The surface our binder covers is a stretch of beta sheet, dotted with exposed aromatic side chains and bordered by loops and short helical turns. It belongs to 50S ribosomal protein L18 from an alga of the Closterium peracerosum-strigosum-littorale complex.

Here is the target: MARATKFVKPIVLSVFMSNRYIYAQVVHQPTAFTLASASSIEAPLRKSLTSTSDKIAATEVGKALASRMLDKQIGAVAFELGPTQMYHGKLKSLLDALTGSGVKLL

And here is our starting point, a helical minibinder of 78 residues: SSPEELFEALFKFPPKDAEPLEKIVIKYARRQQEKFNARMKAAMEGDDEEAIEAVMEEKEEVNEKLQALYERLQELQQ

Structure prediction before any mutation:
């Protein structure tokens, strides 16, 4: 029998990356509602980016996501590394930008 | 019937009680989040800009519908 699950950390960050693109979303787990998202593909970011997949792009995605979260008074988000992710490179740049902009990582 | 079919019917004809609406909306939302995660993972693995944009657009549409029903849910719980 699957263990009963409580949402100890209800607001969760997920990050998707490819060689060319970065997408991040913040989801309220109990309702599965997306509270905020940001990507290197979206027009506000893409038009100012030379690359959509480097550390600069990751930093800009993290900053945009933080701004959108704080506009909704969301000051903290949980994050766990996925099976293929490590805390370095572009992911580190995104997460550091998020925390540097005022969002706490749980 | 599928959670998607039930969701669309309840979007048009929401019940007056919060409990039936809450259960169906949450089940639909979780299924849509699972579908989104799988599709976004596949689109990113393919490095496919058009696929990524399509998944992003679908998520925005789902979120708009969810917002409307969650607002209705809040009204019923007051």
């Amino acid at each position: 029998m699957a263990r009963a699950t409580k949402f100890v950390k209800p607001i969760v960050l997920s990050v998707f990356m490819s060689n060319r693109y970065i997408y991040a979303q913040v989801v309220h787990q109990p309702t599965a509602f997306t509270l905020a998202s940001a990507s290197s593909i979206e027009a506000p970011l893409r038009k100012s980016l030379t690359s959509t997949s480097d550390k600069i792009a990751a930093t800009e995605v993290g900053k945009a996501l933080a701004s959108r979260m704080l506009d909704k008074q969301i000051g903290a988000v949980a994050f766990e590394l996925g099976p293929t992710q490590m805390y370095h490179g572009k992911l580190k740049s995104l997460l550091d930008a998020l925390t540097g902009s005022g969002v706490k990582l749980l | 019937s599928s959670p998607e079919e039930l969701f669309e019917a309840l979007f048009k004809f929401p019940p007056k009680d919060a409990e039936p609406l809450e259960k169906i909306v949450i089940k639909y939302a979780r299924r849509q989040q699972e579908k989104f995660n799988a599709r976004m993972k596949a689109a990113m693995e393919g490095d496919d800009e058009e696929a990524i944009e399509a998944v992003m657009e679908e998520k925005e549409e789902v979120n708009e519908k969810l917002q409307a029903l969650y607002e209705r849910l809040q009204e019923l719980q007051q």

Every structure and binding outcome here is computed, and nothing is measured. Each mutant is built on the running best and compared with it. Residues belong to the binder unless I assign them to the target.

## Arg30Phe/Glu53Asn

Arg30, in helix 2, hydrogen-bonds to the backbone of target Pro30, while Glu53, in helix 3, rests against target Ile41. With both replaced, predicted binding is essentially unchanged, so we keep the starting design. Phe30 lies against target Pro30 and Ala32, and Asn53 only grazes target Ile41. The new packing may offset what is lost.

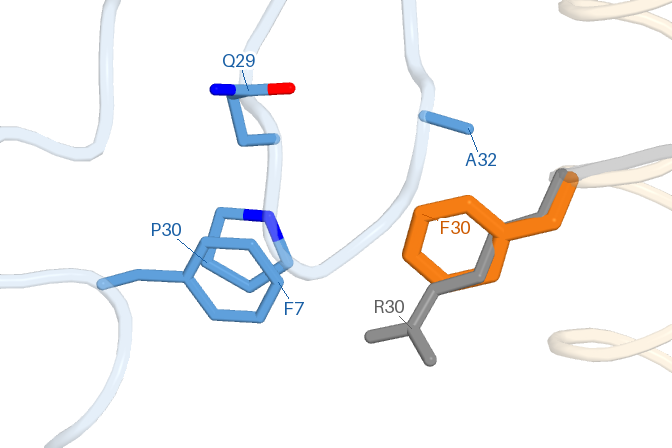
Arg30Phe beside target Phe7, Gln29, Pro30 and Ala32, with the old side chain gray, the new one orange and target residues blue. Each close-up shows one of several predicted models, with close polar atoms joined by dashes; the discussion ignores those that don't recur across predictions.

## Phe36Tyr/Tyr70Trp

Phe36, in helix 2, contacts target Phe16, Tyr23 and Gln25. Tyr70, in helix 3, touches target Thr31 and Phe33 and hydrogen-bonds to the threonine's backbone. The result is a large predicted loss. Tyr36 bonds to target Tyr23 but leaves target Phe16, while Trp70 keeps its packing without the backbone bond. Other polar contacts also vanish, so perhaps the larger side chains shift the fit.

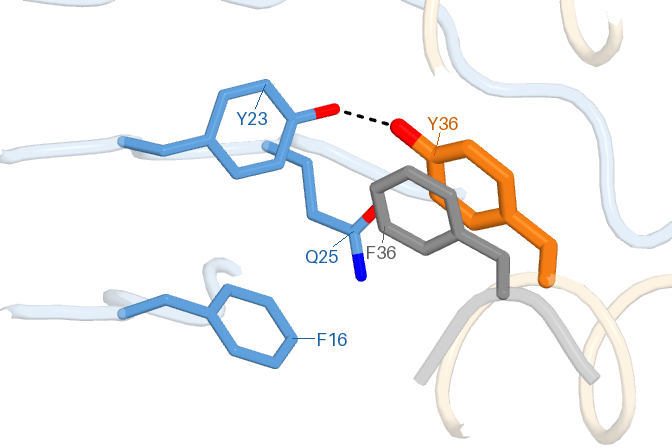
Phe36Tyr with target Phe16, Tyr23 and Gln25.

## Gln33Asn/Asn37Leu

In helix 2, Gln33 brushes target Gln25, Val27, Ala32 and Thr34, and Asn37 hydrogen-bonds to target Gln25. This mutant badly underperforms in silico. The shorter Asn33 skims only target Gln25. Leu37, whose side chain cannot hydrogen-bond, meets target Phe16 as Phe36 and Met40 lose it, suggesting that leucine disturbs its neighbors.

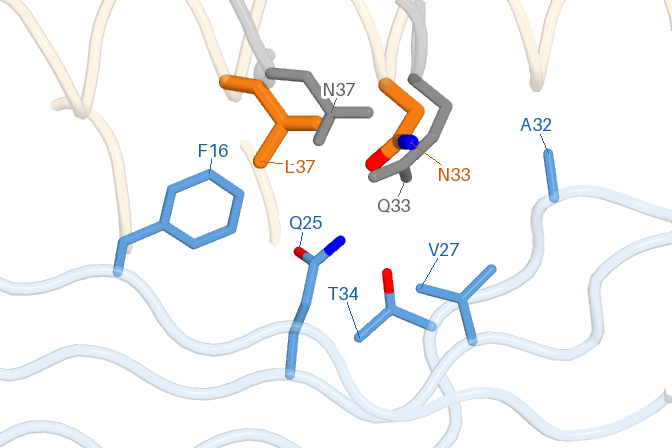
Gln33Asn/Asn37Leu with target Phe16, Gln25, Val27, Ala32 and Thr34.

## Gln33Met/Asn63Tyr

The loosely engaged Gln33 now changes alongside Asn63, which sits in helix 3 against target Phe33 and Thr34, bonding to the latter's backbone. The pair is predicted to impair binding. Met33 settles onto target Val27 and Ala32, and Tyr63 onto target Ala32 and Phe33. The lost backbone bond may outweigh that added packing.

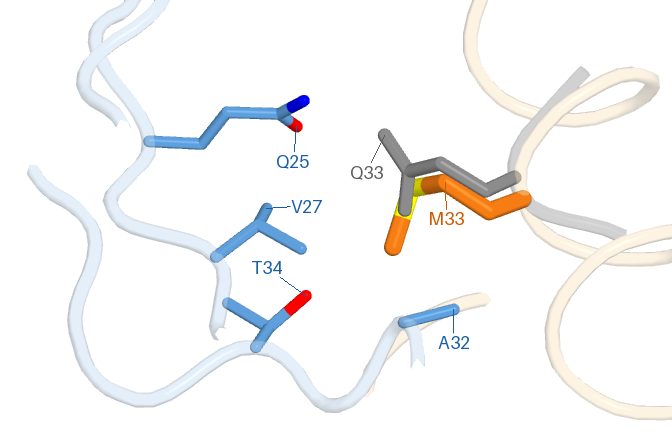
Gln33Met among target Gln25, Val27, Ala32 and Thr34.

## Arg30Phe/Tyr70Arg

Both original residues hydrogen-bond to the target backbone, Arg30 at target Pro30 and Tyr70 at target Thr31. We get a poorer predicted binder. Phe30 covers target Pro30 through Ala32, Arg70 touches target Phe33, and both bonds disappear. Since Arg30Phe is tolerated in our first mutant, Tyr70Arg is the likelier cause.

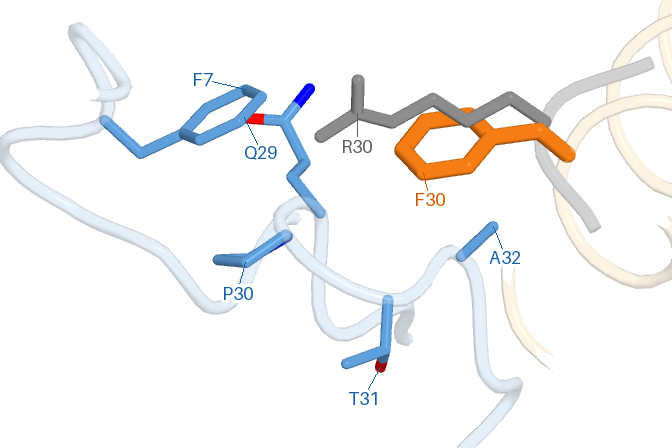
Arg30Phe near target Phe7, Gln29, Pro30, Thr31 and Ala32.

## Ile52Ala/Asn63Leu

In helix 3, Ile52 leans on target Tyr21 and Ile41, and Asn63 holds the backbone of target Thr34. Predicted binding is reduced. Ala52 makes no lasting contact, and Leu63 touches target Thr34 without a hydrogen bond. Either the missing nonpolar bulk or the missing bond could be responsible.

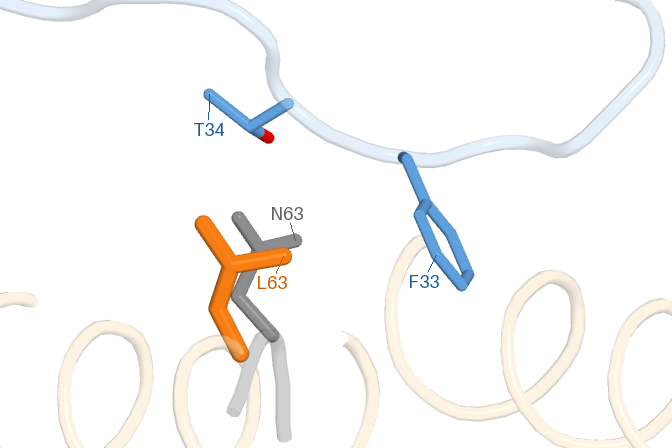
Asn63Leu beside target Phe33 and Thr34.

## Phe36Tyr/Glu49Asp

Phe36 lies against target Phe16, Tyr23 and Gln25. Glu49, early in helix 3, hydrogen-bonds to target Tyr21 and forms a salt bridge with target Arg46. Together, the mutations are predicted to impair binding severely. Tyr36 disengages, and the shorter Asp49 keeps target Tyr21 but loses the bridge. Both mutants carrying Tyr36 fare badly, which casts suspicion on it, though neither isolates it.

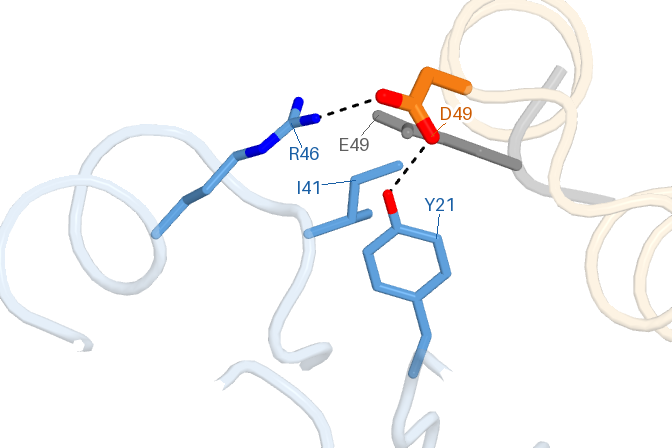
Glu49Asp with target Tyr21, Ile41 and Arg46.

## Phe36Glu/Asn63Ser

Here Phe36 gives up the ring that meets the target's aromatics, and Asn63 the amide that bonds to target Thr34. Predicted binding stays about level. Glu36 finds no stable partner, so the ring's contacts appear dispensable, and their loss alone cannot explain the Tyr36 results. Ser63 preserves the backbone bond, perhaps explaining why this mutant fares better than those with tyrosine or leucine there.

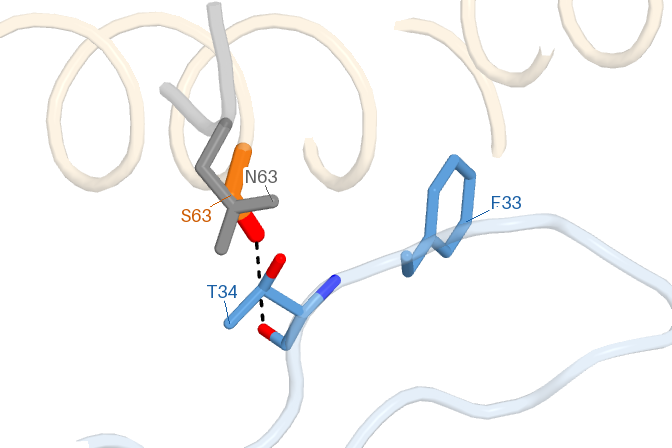
Asn63Ser beside target Phe33 and Thr34.

## Glu22Tyr

Glu22 sits in helix 2 with no consistent target contact. This single mutation is predicted to improve binding, and the mutant becomes the running best. Tyr22 also stays off the target. Elsewhere, Gln33 bonds to target Gln25, Asn37 takes over target Phe16 from Phe36, and Met44 reaches target Ile22. The effect is presumably indirect, and the contacts don't show how it arises.

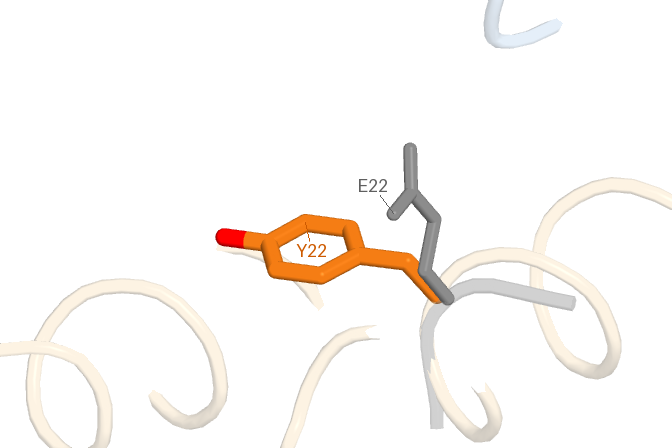
Glu22Tyr, with no target residue near enough to draw.

## Asp47Arg/Ile52Phe

Asp47, in the loop between helices 2 and 3, hydrogen-bonds to target Ser18 and the backbone of target Arg20. Ile52 contacts target Tyr21 and Ile41. Predicted binding is sharply reduced. Arg47 loses those bonds and brings a positive charge close to target Arg20, while Phe52 trades target Tyr21 for target Tyr23. Repulsion and lost bonding plausibly contribute, as may the bulkier ring.

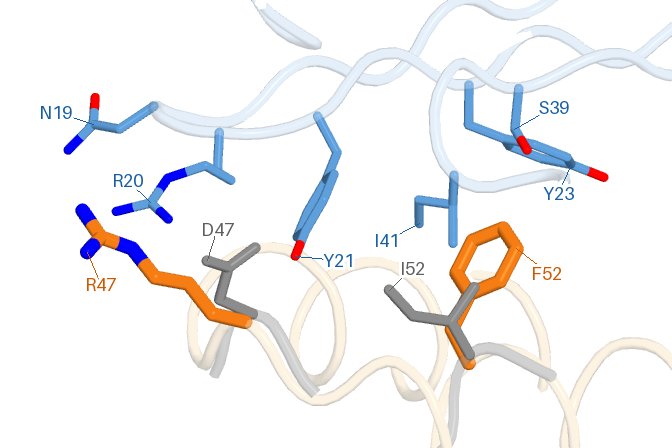
Asp47Arg/Ile52Phe, with the old binder overlaid on the new pose, near target Asn19, Arg20, Tyr21, Tyr23, Ser39 and Ile41.

## Lys41Arg/Glu49Ile

Lys41, in helix 2, just reaches target Phe16, and Glu49 has its polar links to target Tyr21 and Arg46. There is no clear predicted gain or loss, and the running best stands. Arg41 remains peripheral, Ile49 nestles against target Tyr21 and Ile41, and Glu53 picks up the salt bridge. Position 49 apparently accepts a nonpolar side chain.

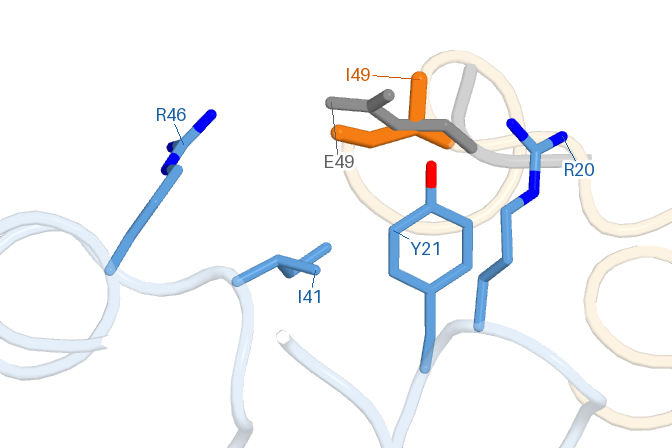
Glu49Ile among target Arg20, Tyr21, Ile41 and Arg46.

## Asn37His

Asn37 now touches target Phe16 as well as bonding to target Gln25. Histidine performs about equally in silico and is not kept. It retains the aromatic contact without the bond, while Gln33 switches its hydrogen bonding to target Ala32 and Thr34. The bond from position 37 therefore seems replaceable.

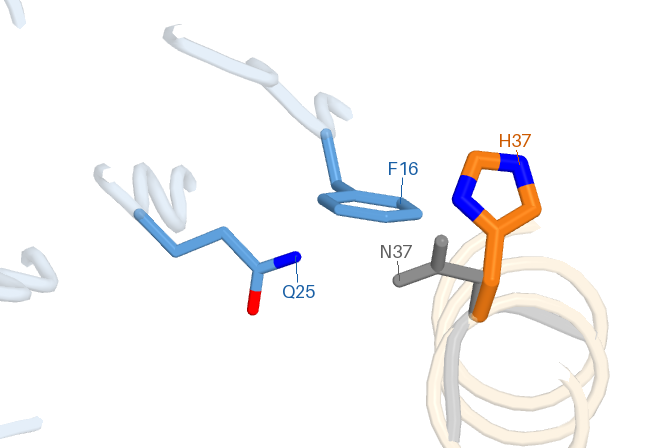
Asn37His with target Phe16 and Gln25.

## Gln67Ser

Gln67, in helix 3, rests on target Phe33. Shortening it leaves predicted binding much the same, so glutamine stays. Ser67 still meets that ring, and Tyr70 regains contact with it, suggesting that a long side chain is unnecessary here.

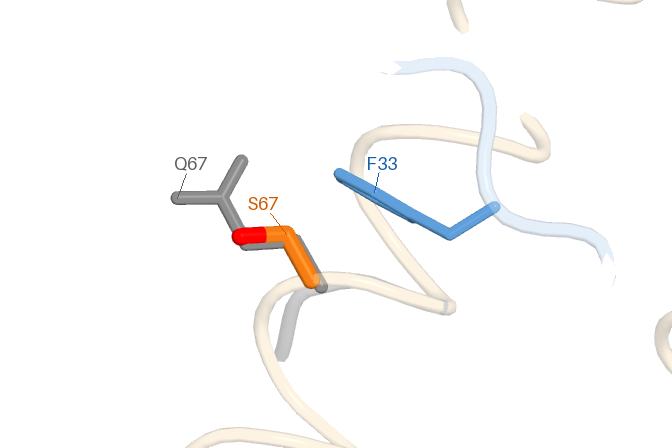
Gln67Ser next to target Phe33.

## Phe36Arg/Met44Glu

Phe36 contacts target Tyr23 and Gln25. Met44, late in helix 2, is cradled by target Phe16, Met17, Ser18, Tyr21, Ile22 and Tyr23. This is a far poorer predicted binder. It cannot be placed reliably on the target, so we have no new contacts to read. Because position 36 tolerates glutamate, a charge in the largely nonpolar site of Met44 is the stronger suspect.

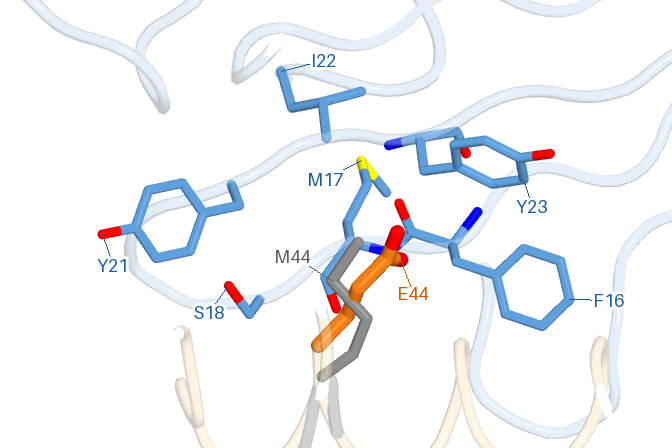
Met44Glu, overlaid on the earlier design's pose, with target Phe16, Met17, Ser18, Tyr21, Ile22 and Tyr23.

## Gln33Leu/Glu49Leu

Gln33 hydrogen-bonds to target Gln25, and Glu49 engages target Tyr21 and Arg46. The double mutant outperforms in silico and becomes the running best. Leu33 fits against target Val27 and Ala32, and Leu49 against target Tyr21 and Ile41. Shielding these nonpolar patches from water probably repays the lost polar bonds, although we cannot credit either leucine alone.

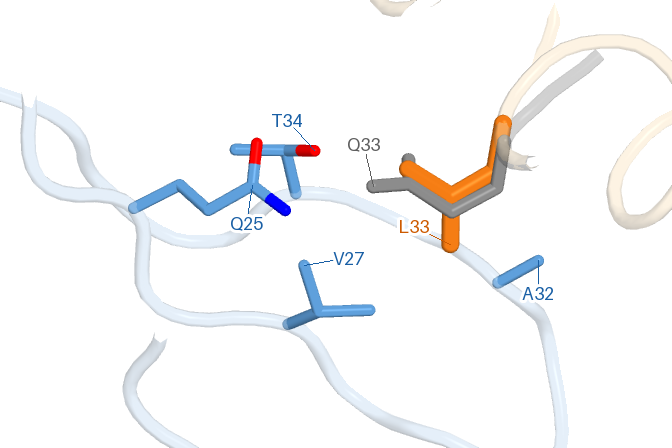
Gln33Leu among target Gln25, Val27, Ala32 and Thr34.

## Arg30Lys

By now Arg30 makes only glancing contact with target Gln29, Pro30 and Ala32. With lysine, predicted binding is effectively unchanged, and we keep arginine. Lys30 leans on target Ala32 and preserves the charge, consistent with a permissive edge position.

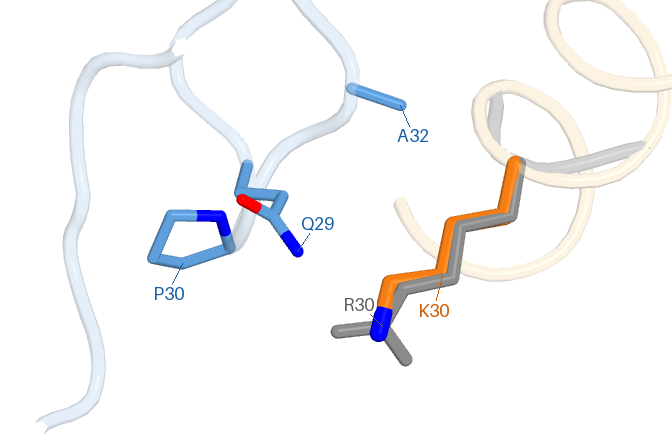
Arg30Lys near target Gln29, Pro30 and Ala32.

## Leu33Arg/Lys41Arg

Leu33 covers target Val27 and Ala32, while Lys41 skims target Phe16. The two arginines bring a predicted loss. Arg33 keeps target Ala32 but leaves the valine, and Arg41 stays marginal. Since Lys41Arg is tolerated in an earlier mutant, the likely cost is putting a charge on the nonpolar patch.

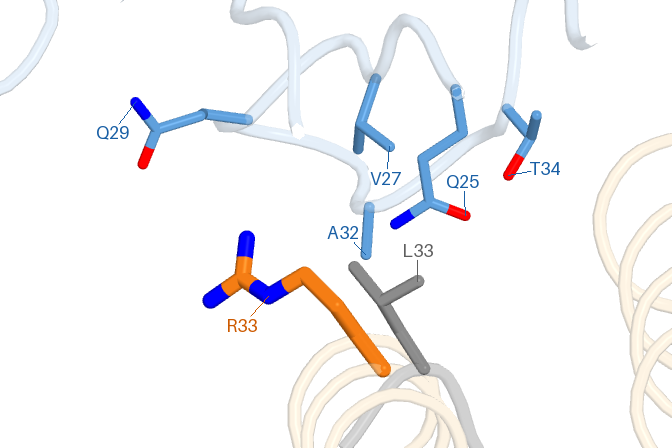
Leu33Arg with target Gln25, Val27, Gln29, Ala32 and Thr34.

## Asp47Phe/Met56His

Asp47 bonds to target Ser18 and Arg20, and Met56, in helix 3, spans target Tyr23, Ser39 and Ile41. Predicted binding is greatly reduced. Phe47 touches target Asn19 and Arg20 without hydrogen bonds, and His56 retains only target Tyr23. Both replacements of Asp47 accompany large losses, suggesting that its bonds matter, though neither is tested alone.

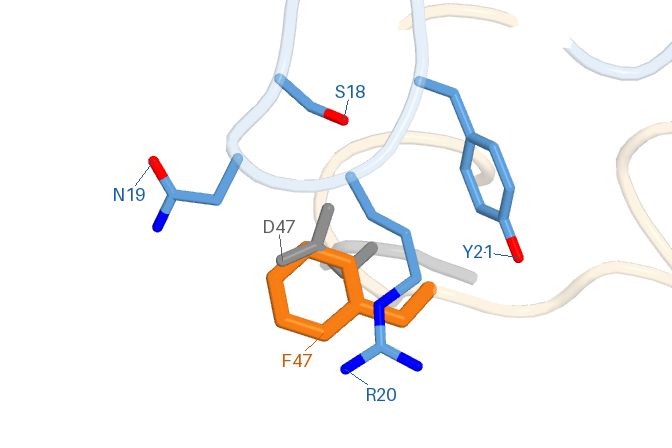
Asp47Phe beside target Ser18, Asn19, Arg20 and Tyr21.

## What this target wants

The overall best carries Glu22Tyr/Gln33Leu/Glu49Leu and is a far better predicted binder than the start.

Here is its sequence: SSPEELFEALFKFPPKDAEPLYKIVIKYARRQLEKFNARMKAAMEGDDLEAIEAVMEEKEEVNEKLQALYERLQELQQ

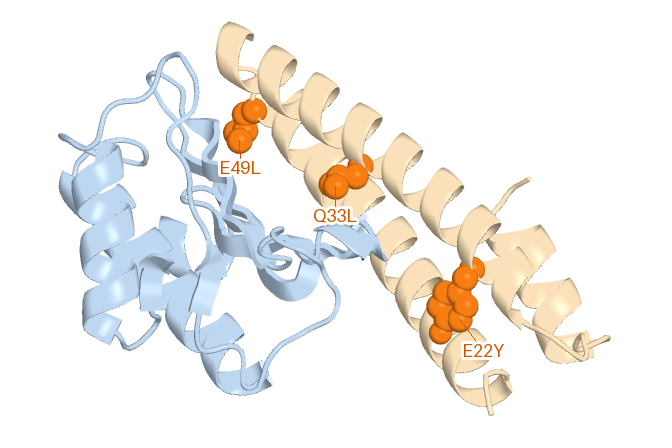
The whole final complex, with the target pale blue, the binder pale orange and the mutated side chains as orange spheres.

The predictions favor a nonpolar face across helices 2 and 3. Met40, Met44 and Met56 cover the region around target Phe16 and Tyr23, Leu33 covers target Val27 and Ala32, and Leu49 and Ile52 share target Tyr21 and Ile41. Farther along, Leu66 and Gln67 meet target Phe33.

Around that face, they favor hydrogen bonds to the target backbone, from aspartate at 47, a small polar residue at 63 and tyrosine at 70. Lys59 adds bonds to target Tyr23, Gln25 and Thr34, though it is never varied. Tyrosine at 22 is favored without touching the target, and positions 30, 41 and 67 look forgiving.

What to avoid is less certain, because the evidence comes from paired mutations. The predictions argue against arginine at 33, glutamate at 44, tyrosine at 36, alanine or phenylalanine at 52, and replacements that give up the backbone bonds at 47, 63 or 70.